The starting design was an antibody Fv that sat across the strands and a neighbouring helix of a DUF493 domain-containing protein from a Deltaproteobacteria bacterium. All structures and binding effects described here were computed, and none was measured.

Target sequence: MIDEGVRGFPCFYTFKVFGRRDDAFCERVRAVVAARAGAVALDSVRVRTSEHGKYLCISILTHLHSRDQMELIYGDLRAEQDVLLCL

Starting design: VH: EVQLVESGGGVVQPGGSLRLSCVASGFTVRESHMNWVRQAPGKGLEWVAFVIRNVGITYYAESVRGRFTISRDDSKNTVFLQMDSLRPEDTAIYYCAKYDVEFDDSGELVVDNHWGQGTLVTVSS VL: QSALTQPASVSGSPGQSITISCTGTSSVNLGNKGVSWYRQHPGEAPKAIIFDDDLRLSGISNRFSGSKFGNTASLTISGLQAEDEADYYCAAKLEVGDHLFGGGTKVTVL

Binder residues are marked HC (heavy chain) or LC (light chain) and numbered sequentially along each chain; unmarked residues belong to the target. In CDR-H3, HC V101, HC F103 and HC L109 gathered around target F18 on the strands. HC V55, HC I57 and HC Y59 of CDR-H2 lay along the helix bearing M70, Y74 and R78. HC H33 rested against L85 and L87, while LC D52 and LC D54 formed salt bridges with R20 and K54, respectively.

The first design, HC N54K/E108R, was predicted to be neutral, leaving the start as the running best. HC R108 formed a salt bridge with target E51, which the glutamate had only brushed, and HC K54 traded a faint contact with E4 for one with D3. An exposed salt bridge may gain little over contact with water.

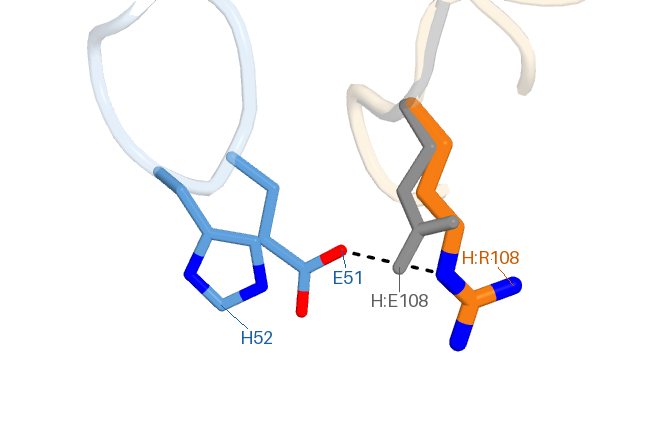
HC E108R near target E51 and H52, with the old side chain gray, the new one orange and target residues blue. Throughout, dashed lines are the polar contacts of just the one model drawn; a bond that most other predictions lack is treated as absent in the text.

With HC V55E/I57L, predicted affinity fell. HC E55 kept the valine's contacts with target Y13 and M70 and its backbone hydrogen bond to R67, but lost Y74. HC L57 still lay against E71 and Y74. A charge among hydrophobic groups may have been costly, as may the leucine's different branching.

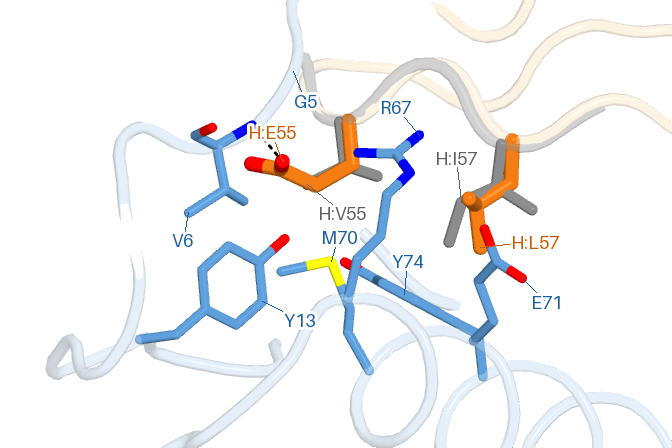
HC V55E/I57L among target Y13, R67, M70, E71 and Y74.

HC I57N/LC K33L was predicted to diminish binding sharply. HC I57 had covered target E71 and Y74, whereas LC K33 had only grazed R20. The new complex could not be modelled reliably, so the loss of nonpolar cover on the helix is only a tentative explanation.

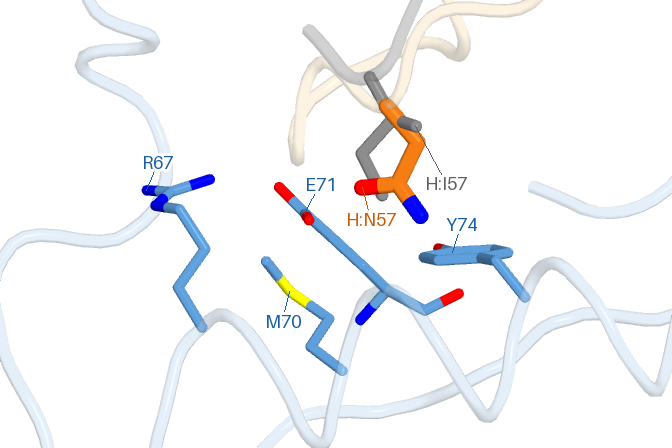
HC I57N beside target M70, E71 and Y74.

HC I57R/D104W was predicted to be deleterious. It put a long, charged side chain where isoleucine had met the helix, and a bulky ring at a position whose backbone had bonded to target R48. The binder's placement was again uncertain, leaving no dependable new contacts to explain the result.

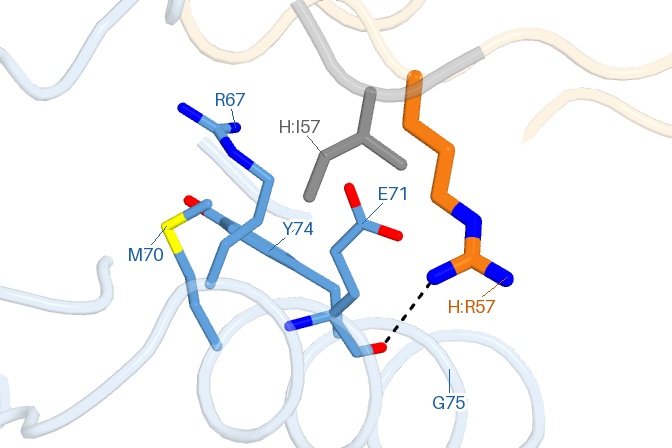
HC I57R beside target E71, Y74 and G75.

HC N54K/D100N was predicted to boost binding and became the running best. Both positions stayed peripheral: HC K54 skimmed target G5 instead of E4, and HC N100 brushed L87 as well as L85. Elsewhere, HC R30 gained a salt bridge with D3. A more positive binder may have suited the target's acidic N-terminus, but neither edit was tested alone.

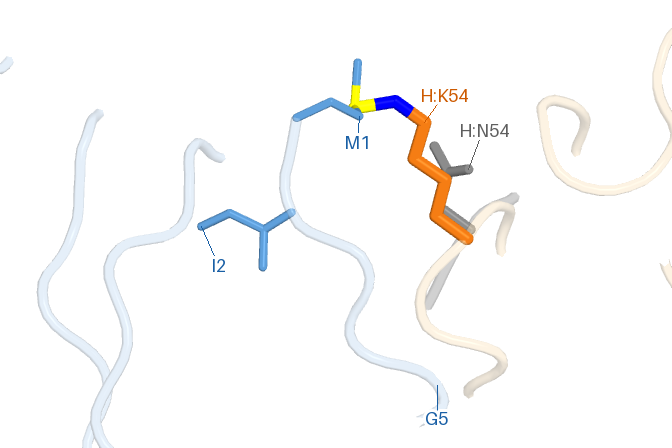
HC N54K near target M1, I2 and G5.

On that background, HC V55T/E108R lowered predicted affinity. HC T55 retained target Y13 and M70 and also reached Y74, though its hydroxyl may have been poorly suited to those nonpolar surroundings. HC R108 gave up the glutamate's hydrogen bond to H52 for a glancing contact with E51, another possible cost.

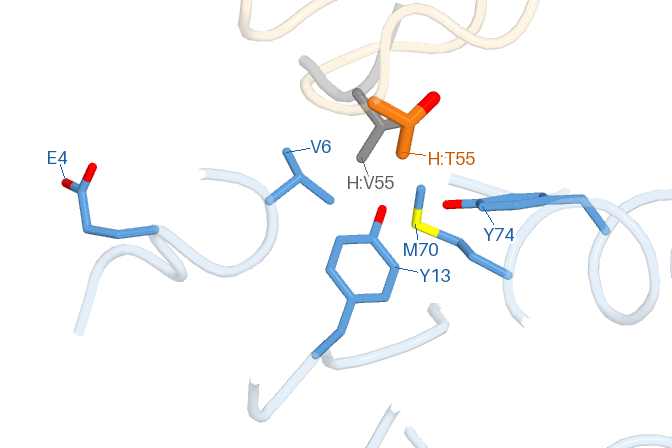
HC V55T among target Y13, M70 and Y74.

HC V55L/Y59S was predicted to be strongly deleterious. HC L55 still touched target Y13 and M70 but lost the backbone hydrogen bond to R67. HC S59 made no lasting contact where the tyrosine had leaned on R78, presumably because serine is too small to replace a ring.

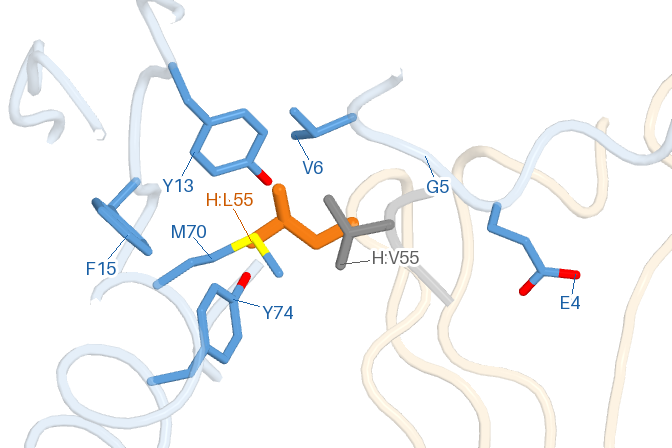
HC V55L among target Y13, F15, M70 and Y74.

HC Y99T/LC E95K left predicted affinity about the same and was not kept. HC T99 lost the tyrosine's contact with target L85. LC K95 retained A79 and lay against R78 despite their like charges, while LC V96 gained contacts with R78 and V83 and a backbone hydrogen bond to R78. Gains and losses may have cancelled.

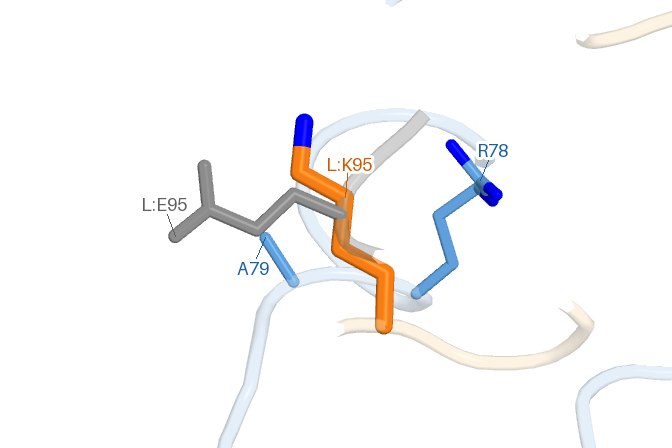
LC E95K beside target R78 and A79.

For HC R30Y/V55D, predicted affinity fell steeply. HC Y30 merely skimmed target G5, where the arginine had formed a salt bridge with D3. HC D55 added a hydrogen bond to Y13 but placed a carboxylate against M70. Both edits also made the binder more negative near an acidic part of the target, which probably hurt.

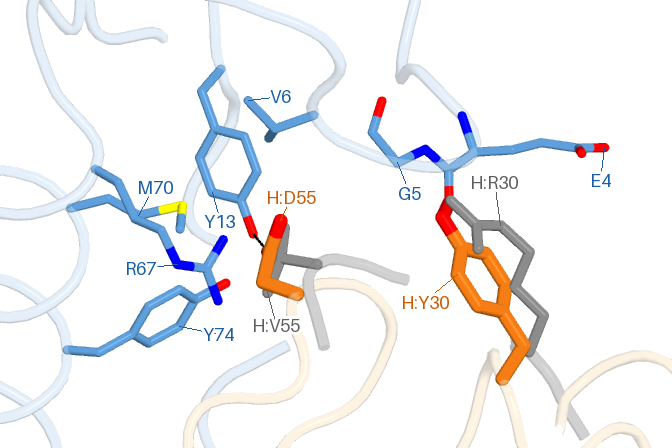
HC R30Y/V55D with target E4, G5, Y13 and M70.

HC V101L/LC E95K was predicted to be beneficial and became the running best. HC L101 kept target F18 and L85 and extended to L84, plausibly filling this hydrophobic patch more fully. LC K95 shifted from A79 to R78, LC V96 again gained packing and a backbone hydrogen bond with R78, and LC K93 met L84. Either edit, or both, could have supplied the gain.

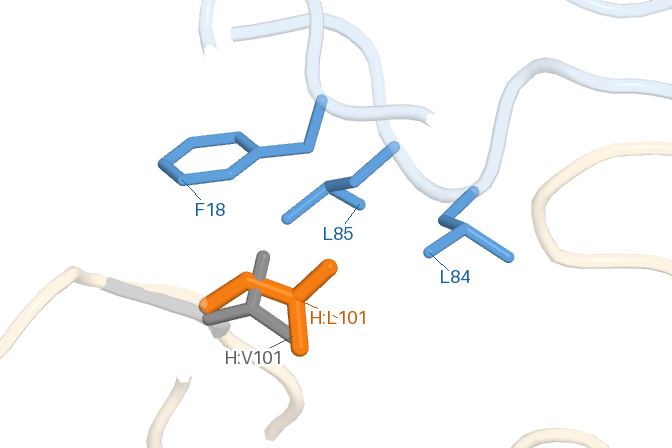
HC V101L against target F18, L84 and L85.

HC R53V/LC D54E was predicted to be neutral and was dropped. HC V53 lost the arginine's contact with target L87, while LC E54 preserved the salt bridge to K54. Elsewhere, LC V96 gained L84 and HC V55 lost E4. The arginine's contact appeared dispensable in this setting.

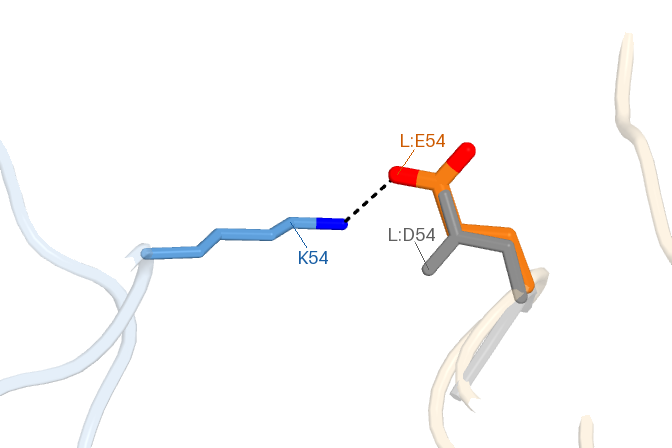
LC D54E beside target K54.

HC V55Q/I57L was predicted to diminish binding. HC Q55 held on to target Y13, M70 and R67 but lost E4 and Y74, and HC L57 lost M70. The compact, beta-branched valine and isoleucine apparently fitted the helix better as a pair.

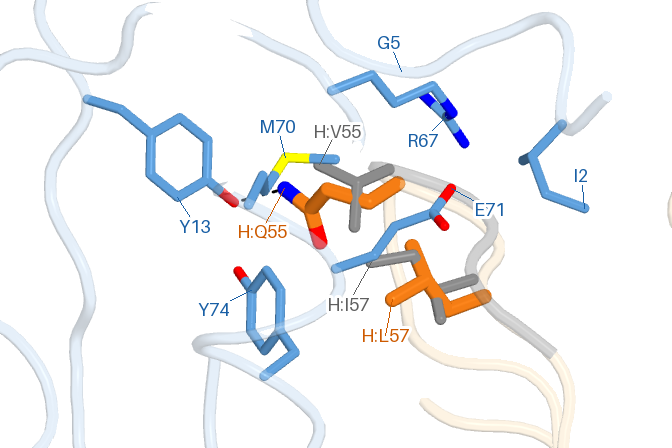
HC V55Q/I57L among target Y13, R67, M70, E71 and Y74.

HC L101R/LC D53E brought a large fall in predicted affinity. HC R101 hydrogen-bonded to the backbone of target L84 but gave up the leucine's packing against F18, L84 and L85. HC H33 and HC Y99 also lost L85. Since LC E53 kept the aspartate's salt bridge with R20, a charge in the hydrophobic patch was the likelier cause.

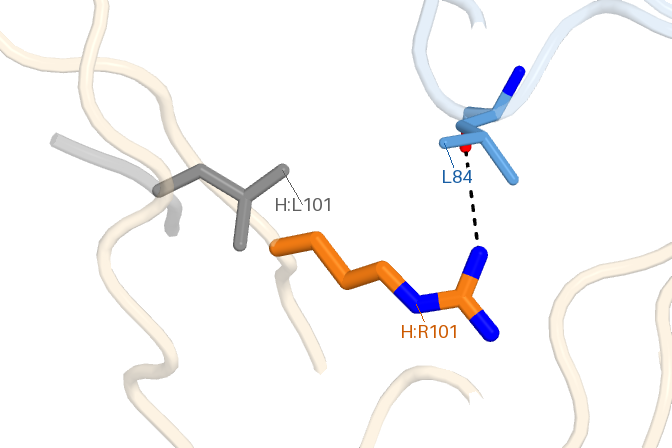
HC L101R near target L84, with the old binder laid onto the new pose.

With HC I52M/LC V96M, predicted affinity rose, giving a new running best. HC M52 lay against target Y74 as the isoleucine had. LC M96 kept R78 and L85 and reached C86 in place of V83. Flexible methionines may have conformed better to these surfaces, but the contacts leave the gain unclear: the backbone-to-backbone bond with R78 disappeared, and HC V55 lost E4 and Y74.

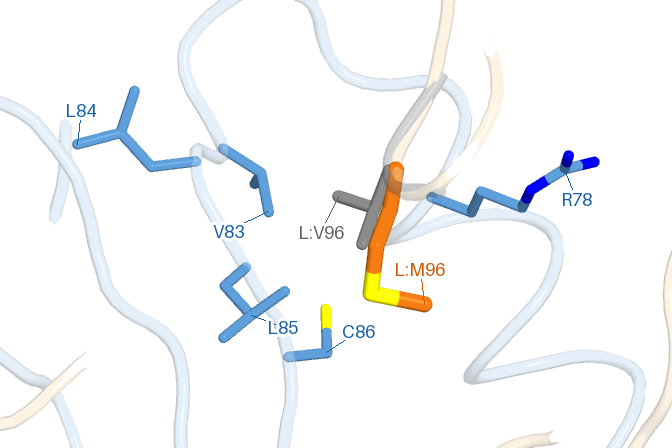
LC V96M among target R78, V83, L85 and C86.

HC D104L/LC G34A made little difference to predicted binding and was set aside. HC L104 preserved the hydrogen bond to target R48, probably because it came from the binder's backbone. LC A34 stayed marginal, brushing L84 as well as R20. New contacts of LC D52 with L84 and of LC M96 with the R78 backbone brought no evident benefit.

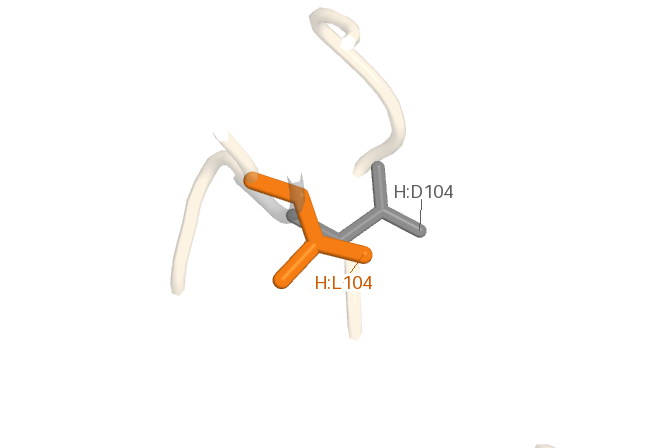
HC D104L, with no target residue close enough to be drawn.

HC Y59V/F103V was predicted to diminish binding greatly. HC F103 had spanned target F18, R48, S50, Y55, L56 and C57, but HC V103 reached only F18, and HC L101 lost its own contact with F18. HC V59 still touched R78. Vacating the broad site on the strands probably mattered, although both edits removed a ring.

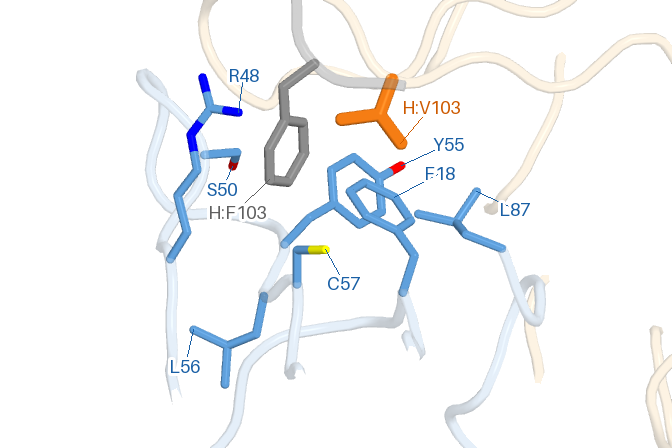
HC F103V among target F18, R48, S50, Y55, L56 and C57.

HC Y59N/LC L55M was predicted to be highly deleterious. HC N59 lost the tyrosine's hold on target R78, while LC K95 also parted from R78 and LC M96 from L85. LC M55, like the leucine, only grazed target Y55. The pattern suggested that the HC Y59 ring had supported contacts from both chains around R78.

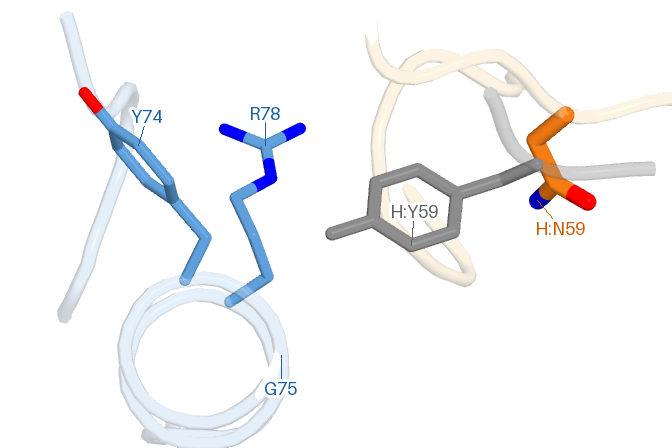
HC Y59N near target Y74, G75 and R78.

The best design overall combined HC I52M/N54K/D100N/V101L with LC E95K/V96M. It was predicted to bind far better than the start, and its interface was modelled with confidence.

Final design: VH: EVQLVESGGGVVQPGGSLRLSCVASGFTVRESHMNWVRQAPGKGLEWVAFVMRKVGITYYAESVRGRFTISRDDSKNTVFLQMDSLRPEDTAIYYCAKYNLEFDDSGELVVDNHWGQGTLVTVSS VL: QSALTQPASVSGSPGQSITISCTGTSSVNLGNKGVSWYRQHPGEAPKAIIFDDDLRLSGISNRFSGSKFGNTASLTISGLQAEDEADYYCAAKLKMGDHLFGGGTKVTVL

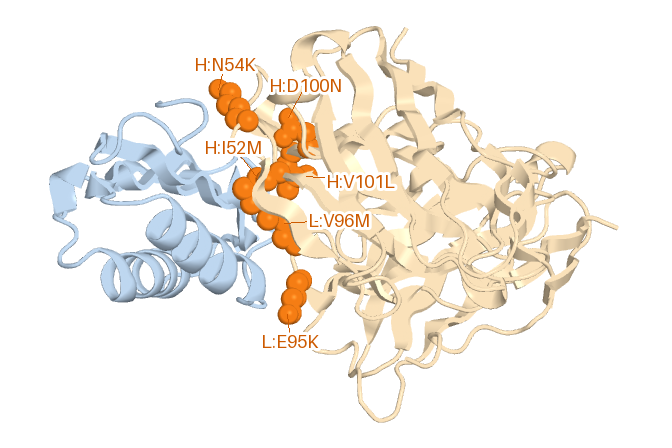
The whole final complex, with the target pale blue, the binder pale orange and side chains that differ from the start as orange spheres.

Because edits came in pairs, preferences at single positions remain inferences. On the target's strands, the predictions favored hydrophobic cover: an aromatic ring at HC 103 between F18 and Y55, and leucine at HC 101 against F18, L84 and L85. Along the helix, they favored nonpolar, beta-branched residues at HC 55 and HC 57, and tyrosine at HC 59 against R78. Methionines at HC 52 and LC 96 did well together, and lysine at LC 95 was accommodated beside R78. At the edges, the favored designs kept HC R30 near the acidic N-terminus and acidic CDR-L2 residues facing R20 and K54. The predictions argued against polar or charged residues at HC 55 and HC 57, arginine at HC 101, and small replacements for the rings at HC 59 and HC 103.